Changing a minibinder against a pRiA4b Orf3-like protein

The target is a plasmid pRiA4b Orf3-like domain-containing protein. Its site consists mostly of loops, mixing aromatic and charged side chains.

Target sequence: MAKIFKITLTDWNGAVRGKPYRKIAIQENASLYDLAATALSVFEFDIDHSFGFYDNLKNWARSEEGYELFADMGEKMKFPGVKKAKAGKVFHTPKHKMLLLFDYGDEWRFIVQYLEDEDLSGTKLPSLLESKGKAPDQYGDFSDEDDESES

Starting 82-residue minibinder: MKKYKLDLDNPEVLKALKKMPGSPVAIKVFYELRDVNLDNLSKEEIVEKLVESMKKYGKMMGVKVGSDEEMKKDFREVLDLL

Here is the predicted structure of the unmutated complex.
Amino acid sequence: MAKIFKITLTDWNGAVRGKPYRKIAIQENASLYDLAATALSVFEFDIDHSFGFYDNLKNWARSEEGYELFADMGEKMKFPGVKKAKAGKVFHTPKHKMLLLFDYGDEWRFIVQYLEDEDLSGTKLPSLLESKGKAPDQYGDFSDEDDESES
Amino acid sequence: MKKYKLDLDNPEVLKALKKMPGSPVAIKVFYELRDVNLDNLSKEEIVEKLVESMKKYGKMMGVKVGSDEEMKKDFREVLDLL
């Protein structure tokens, strides 16, 4: 059973219009890192900055539950990392939402919502199921070659 | 001796933290220090702890922070709002 997520990029600083979203399918045993990588890829972001998942959608720093990529670097942190956490365990109830904060300097904010499980036999995972709205330009951090996250 | 309760409920505290260089780090550091017993620490000792954490978390989060003296000044002002 594939896990279906809706990823919505929010307009918190005026850089994004229309609340663009992507609906994606990921493997049942996917990590939070895999979920974040897929979410950023379908929005055409290079994964060139750190990120975290947070339960407080408005004030991420006040979260009681979180998962942070820099914790996987061996530093002792309040929150666990994203590479060992399973998306299916963290997002355990349909409609569950977390904030994916990408790039702590630029603060790109994605609302990640678990929707349902679906039998997608014959579909390669991860996959993009639905796309609405234009992806924004990330421009401040690009090299001439985009980070091509192709599996 | 003044007791400091480091929370983000006061909008003036949050506004002051948002003005700091490296503000995402400042907000995280300030809020996380709330779990530490600060009753036996002076204002300057709390400021020193905040500055130390700013440098550590700024490096880990990939965010540029202010100089030590700038951060001390800013955190003194934040603590004065409590």

At the start, binder helix 2 meets target Trp60, Arg62, Glu68, Lys78 and Glu107, while helix 3 meets target Phe70, Glu75, Met77 and Tyr104. All structures and outcomes here are computed, and none is confirmed by experiment. Each variant builds on the running best, initially the starting design.

1. Q: Would swapping the running best for the Pro24→Trp variant improve our hit? A: No, a large setback is predicted. Proline rests against target Trp60 and Glu107; with tryptophan, the binder cannot be placed reliably. The double ring is probably too bulky here.

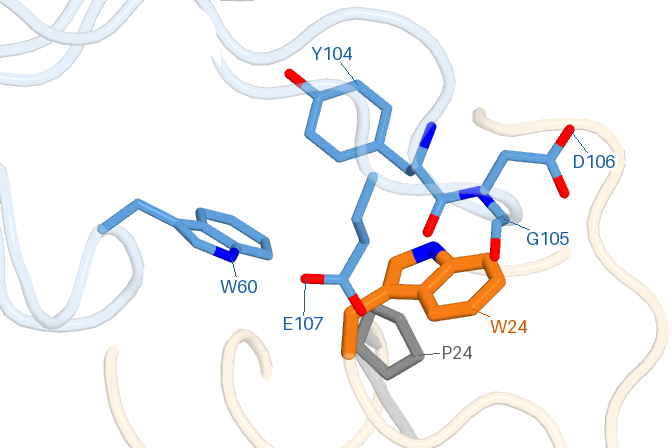
Pro24→Trp overlaid on the earlier pose, with the old side chain gray, the new orange, and target residues, including Trp60 and Glu107, blue. The close-ups each come from a single predicted structure, whose polar contacts are dashed; the text counts only contacts that most of the models share.

2. Q: Could Leu8→Glu + Pro24→Phe + Lys28→Asn give the binder a tighter hold? A: No, the modelled hold is far looser, with no dependable docking. Leu8 lies against target Arg62, and Lys28 lines target Trp60 while forming a salt bridge with Glu68. Short, neutral asparagine cannot keep that bridge, though any of the changes could be responsible.

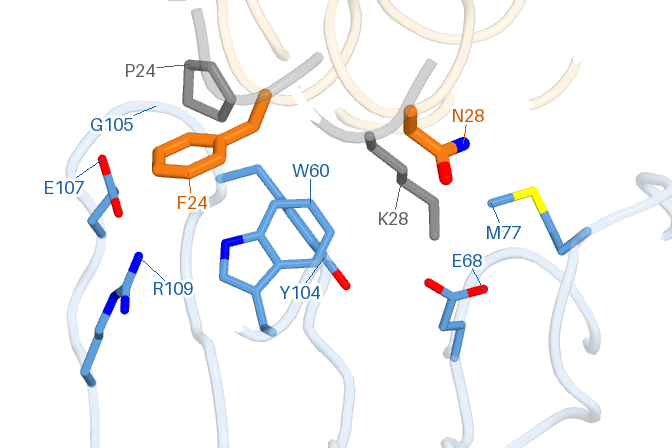
Pro24→Phe + Lys28→Asn near target Trp60, Glu68 and Glu107.

3. Q: I need a binder at least as good as the running best. Does Lys59→Arg clear that bar? A: Yes, it is predicted to surpass it, and is carried forward. Lysine has no lasting target contact, whereas arginine grazes target Glu75. Its broad, positive tip may reach that acid more easily.

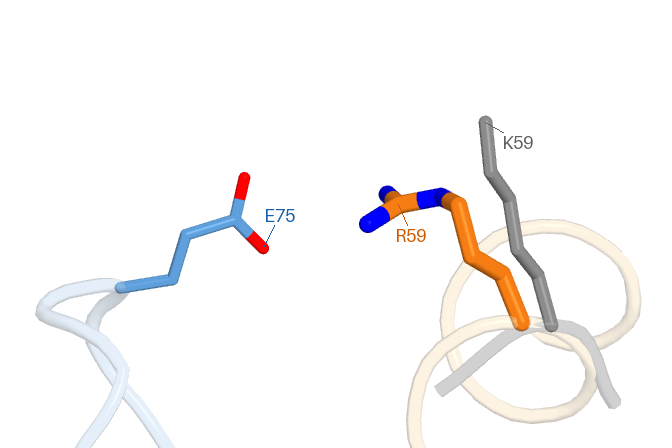
Lys59→Arg beside target Glu75.

4. Q: Would Pro24→Leu + Arg34→Glu + Met60→Trp be considered affinity-maturing? A: No, predicted affinity erodes sharply, and no convincing complex emerges. Glutamate should relieve Arg34's repulsion with target Lys78. However, leucine enlarges binder position 24, and tryptophan may overfill Met60's place against target Phe70, Met73 and Met77.

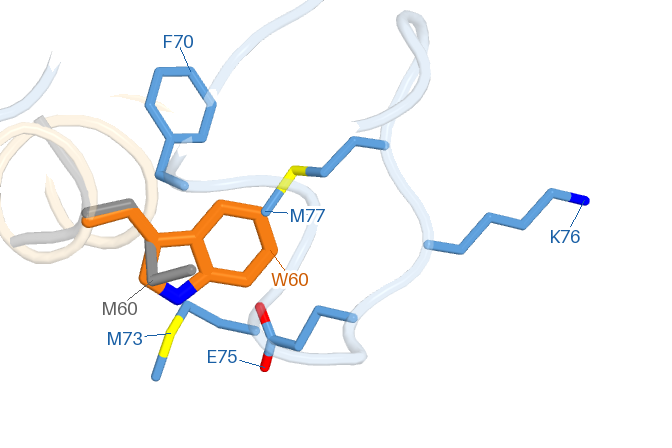
Met60→Trp overlaid on the earlier pose, near target Phe70, Met73 and Met77.

5. Q: Would adopting Lys28→Leu improve our hit? A: No, it is a large computed setback, leaving the placement uncertain. Lysine offers a hydrocarbon stem to target Trp60 and a charged tip to Glu68. Leucine offers only hydrocarbon, suggesting that the salt bridge matters.

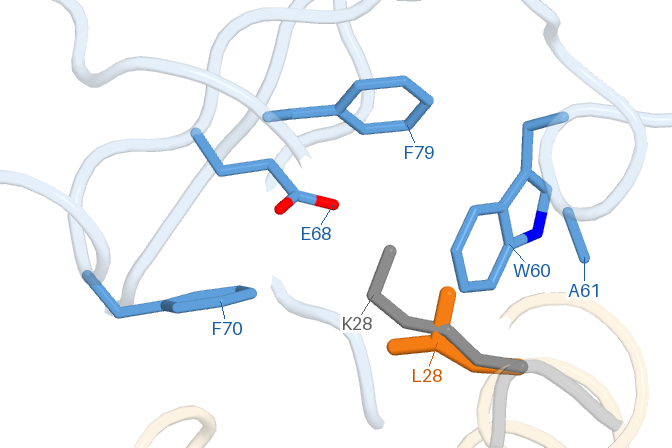
Lys28→Leu overlaid on the earlier pose, near target Trp60 and Glu68.

6. Q: Could Leu8→Asp + Tyr57→Gln tighten the hold? A: No, a much looser hold is expected, without a credible bound arrangement. Leu8 leans on target Arg62, and Tyr57 on target Phe70 and Met77. Smaller polar replacements plausibly sacrifice that packing, but their effects cannot be separated.

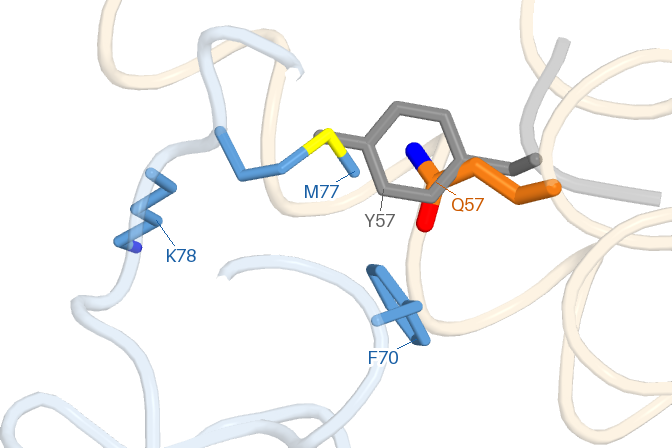
Tyr57→Gln with target Phe70, Met77 and Lys78.

7. Q: Is the Tyr31→Trp variant at least as good as the running best? A: Yes, it is predicted to match it, but is not kept. Tryptophan preserves the packing on target Arg62 and adds a hydrogen bond to its backbone, while binder Pro24 settles against target Trp60. Binder Asp9 loses its salt bridge to that arginine, perhaps cancelling the gains.

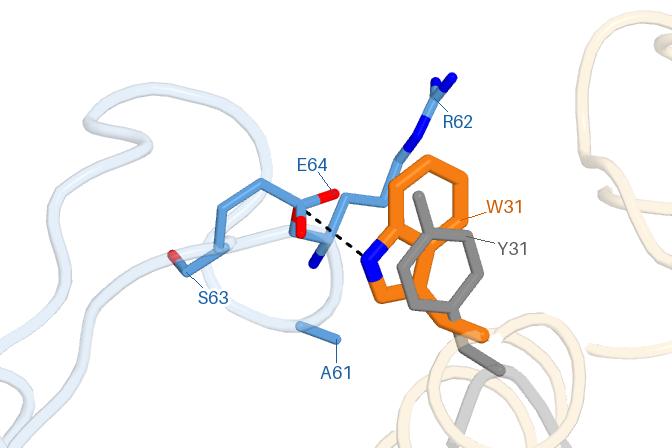
Tyr31→Trp beside target Ala61, Arg62 and Ser63.

8. Q: Would Glu32→Tyr + Asp35→Leu + Met60→Val mature affinity? A: No, computed affinity falls steeply, and the docking becomes unreliable. Glu32 packs against target Lys78 and Asp35 forms a salt bridge with it, so removing both acids probably costs attraction. Valine may also be too short to replace methionine against target Phe70 and Met77.

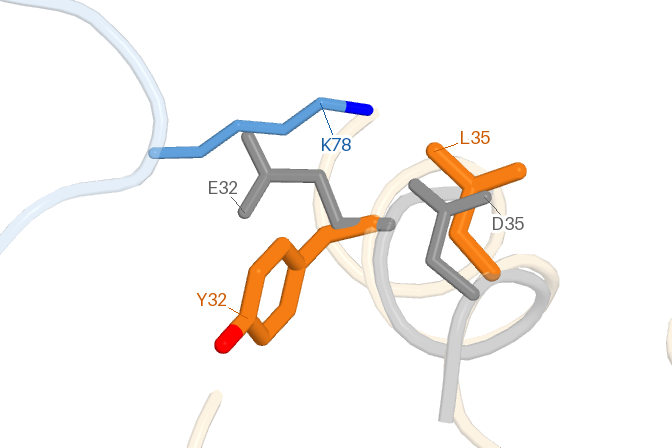
Glu32→Tyr + Asp35→Leu overlaid on the earlier pose, beside target Lys78.

9. Q: Would switching to Pro24→Asp + Tyr31→Ser improve our hit? A: No, the prediction is a major setback, with no trustworthy pose. Where proline brushes target Trp60, Tyr104 and Glu107, aspartate may repel the glutamate. Serine also removes the ring that covers target Arg62.

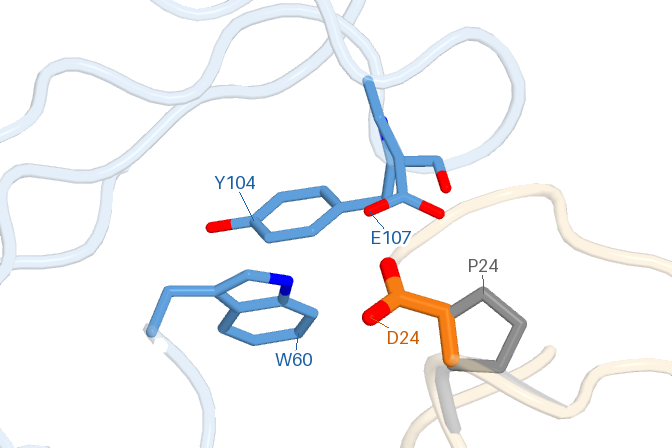
Pro24→Asp overlaid on the earlier pose, near target Trp60, Tyr104 and Glu107.

10. Q: Could Pro24→Ser + Met60→Leu give a tighter hold? A: Yes, the modelled hold is tighter, and both changes are kept. Serine trades proline's glancing contacts for a hydrogen bond to the backbone of target Tyr104. Leucine retains methionine's packing on target Phe70, Met73 and Met77. The new bond is a plausible explanation, but neither change is tested alone.

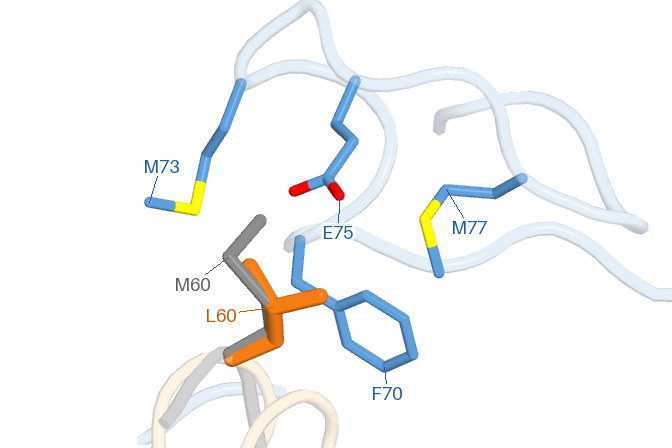
Met60→Leu with target Phe70, Met73 and Met77.

11. Q: Does Met54→His clear the bar set by the running best? A: No, it is predicted to fall far short. Neither side chain steadily touches the target. Yet binder Leu60 loses target Met73 and Met77, even as binder Arg34 gains a salt bridge to target Glu64. Methionine may support helix 3 from within the binder.

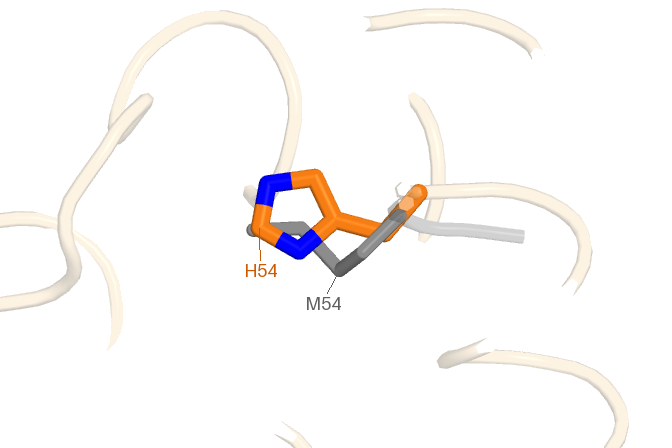
Met54→His, with no target residue close enough to draw.

12. Q: Would Glu52→Lys be an affinity-maturing change? A: No, predicted affinity stays about flat, and the running best stands. This helix 3 position makes no sustained target contact with either charge, which probably explains its tolerance.

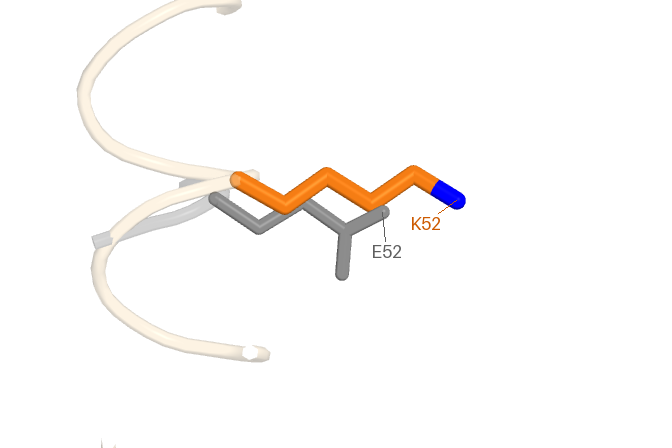
Glu52→Lys, with no target residue in drawing range.

13. Q: Would moving to Leu8→Asp + Ser24→Gly + Lys28→Leu improve our hit? A: No, a large setback is computed, and the pose shifts. Asp8 only skims target Arg62, while Gly24 hydrogen-bonds through its backbone to target Tyr104 and Glu107. Leu28 meets target Trp60, Phe70 and Met77 but forfeits the Glu68 bridge. Binder Asp7 replaces Asp9 in pairing with target Arg62, and binder Leu60 leaves target Met73 and Met77. The new contacts apparently cannot repay the losses.

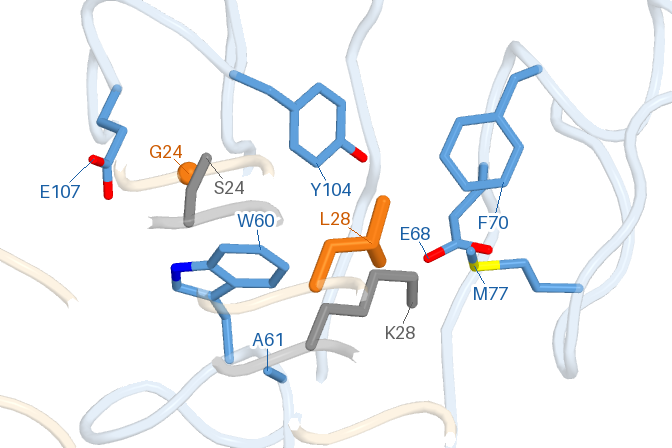
Ser24→Gly + Lys28→Leu near target Trp60, Glu68 and Tyr104.

14. Q: Could Val63→His tighten the hold? A: No, the expected hold is far looser, with no clear binding position. Valine sits in a binder loop against target Tyr104. Larger, more polar histidine presumably fits that ring less well.

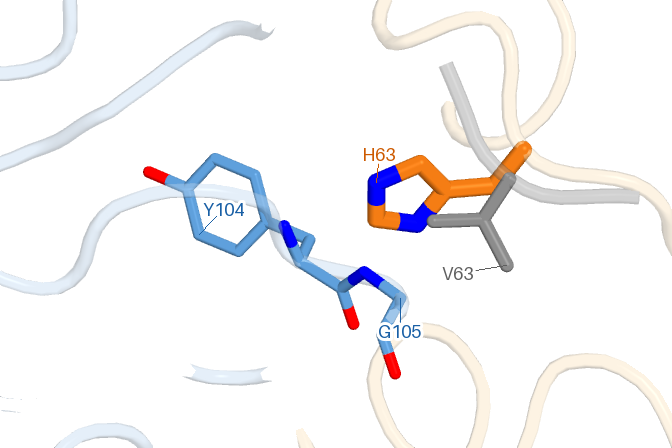
Val63→His overlaid on the earlier pose, beside target Tyr104 and Gly105.

15. Q: I need to at least equal the running best. Does Lys18→His manage that? A: Yes, it is a predicted match, though it is not carried forward. Neither residue keeps contact with the target, so this helix 1 position seems to matter little.

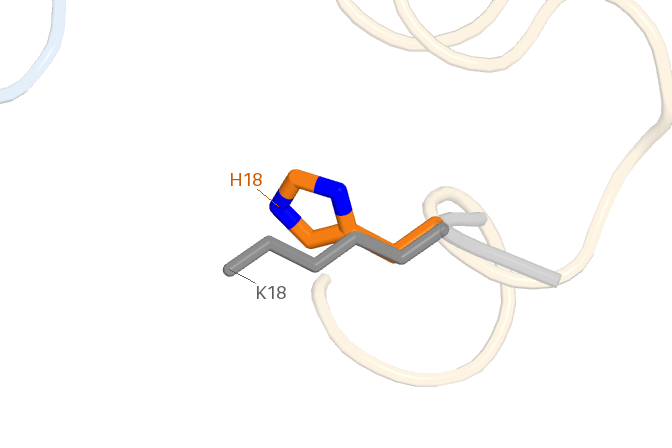
Lys18→His, with no target residue near enough to show.

16. Q: Would Lys18→Glu + Tyr31→Trp + Glu48→Asp mature affinity? A: Yes, predicted affinity matures, and this becomes the running best. Binder positions 18 and 48 still lack steady target contacts. Tyrosine lies against target Ala61 and Arg62; tryptophan keeps the Arg62 packing and hydrogen-bonds to the backbones of Arg62 and Ser63. Binder Ile27 and Lys28 now meet target Ala61, and binder Ser24 gains target Trp60 but loses its Tyr104 bond. Binder Asp9 and Leu60 release target Arg62 and Met73, respectively. Tyr31→Trp alone is roughly neutral on an earlier design, so it cannot claim sole credit.

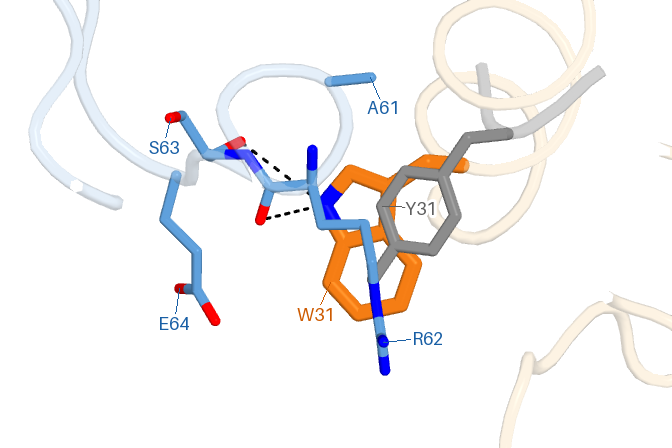
Tyr31→Trp with target Ala61, Arg62, Ser63 and Glu64.

17. Q: Would swapping to Ile27→Phe + Arg34→Gln + Tyr57→Glu improve our hit? A: No, a severe setback is predicted, without a reliable complex. Glutamine removes a like charge near target Lys78, but phenylalanine may crowd target Ala61, where isoleucine fits. Glutamate also puts a charge where tyrosine covers nonpolar target Phe70 and Met77.

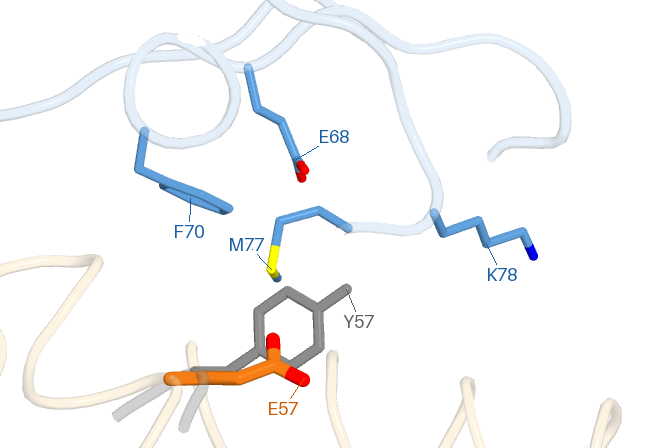
Tyr57→Glu near target Glu68, Phe70 and Met77.

The overall best is variant 16, predicted to be far better than the start. It carries Lys18→Glu + Pro24→Ser + Tyr31→Trp + Glu48→Asp + Lys59→Arg + Met60→Leu, and its interface is modelled with confidence.

Final sequence: MKKYKLDLDNPEVLKALEKMPGSSVAIKVFWELRDVNLDNLSKEEIVDKLVESMKKYGRLMGVKVGSDEEMKKDFREVLDLL

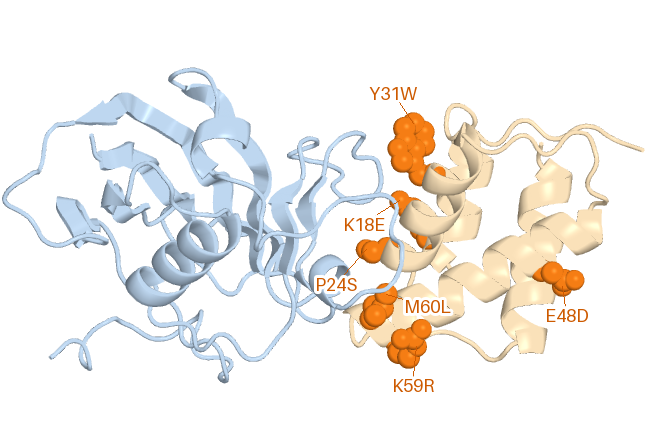
The final complex, with the target pale blue, the binder pale orange and side chains differing from the start as orange spheres.

What does this target want? On binder helix 2, the predictions favor a small, uncharged residue at 24, where serine touches target Trp60 and hydrogen-bonds to Glu107. They favor lysine at 28 to pair with target Glu68, an aromatic at 31 against target Arg62 and, less certainly, acids at 32 and 35 beside target Lys78.

Further along, they favor nonpolar packing from binder Tyr57, Leu60, Met61 and Val63 across target Phe70, Met77 and Tyr104, with binder Arg59 forming a salt bridge to target Glu75. They argue against bulk at binder position 24, losing the charge at 28, histidine at 54 or 63 and, on evidence from combined changes only, acids at 8 or 24 and smaller polar replacements for Tyr57.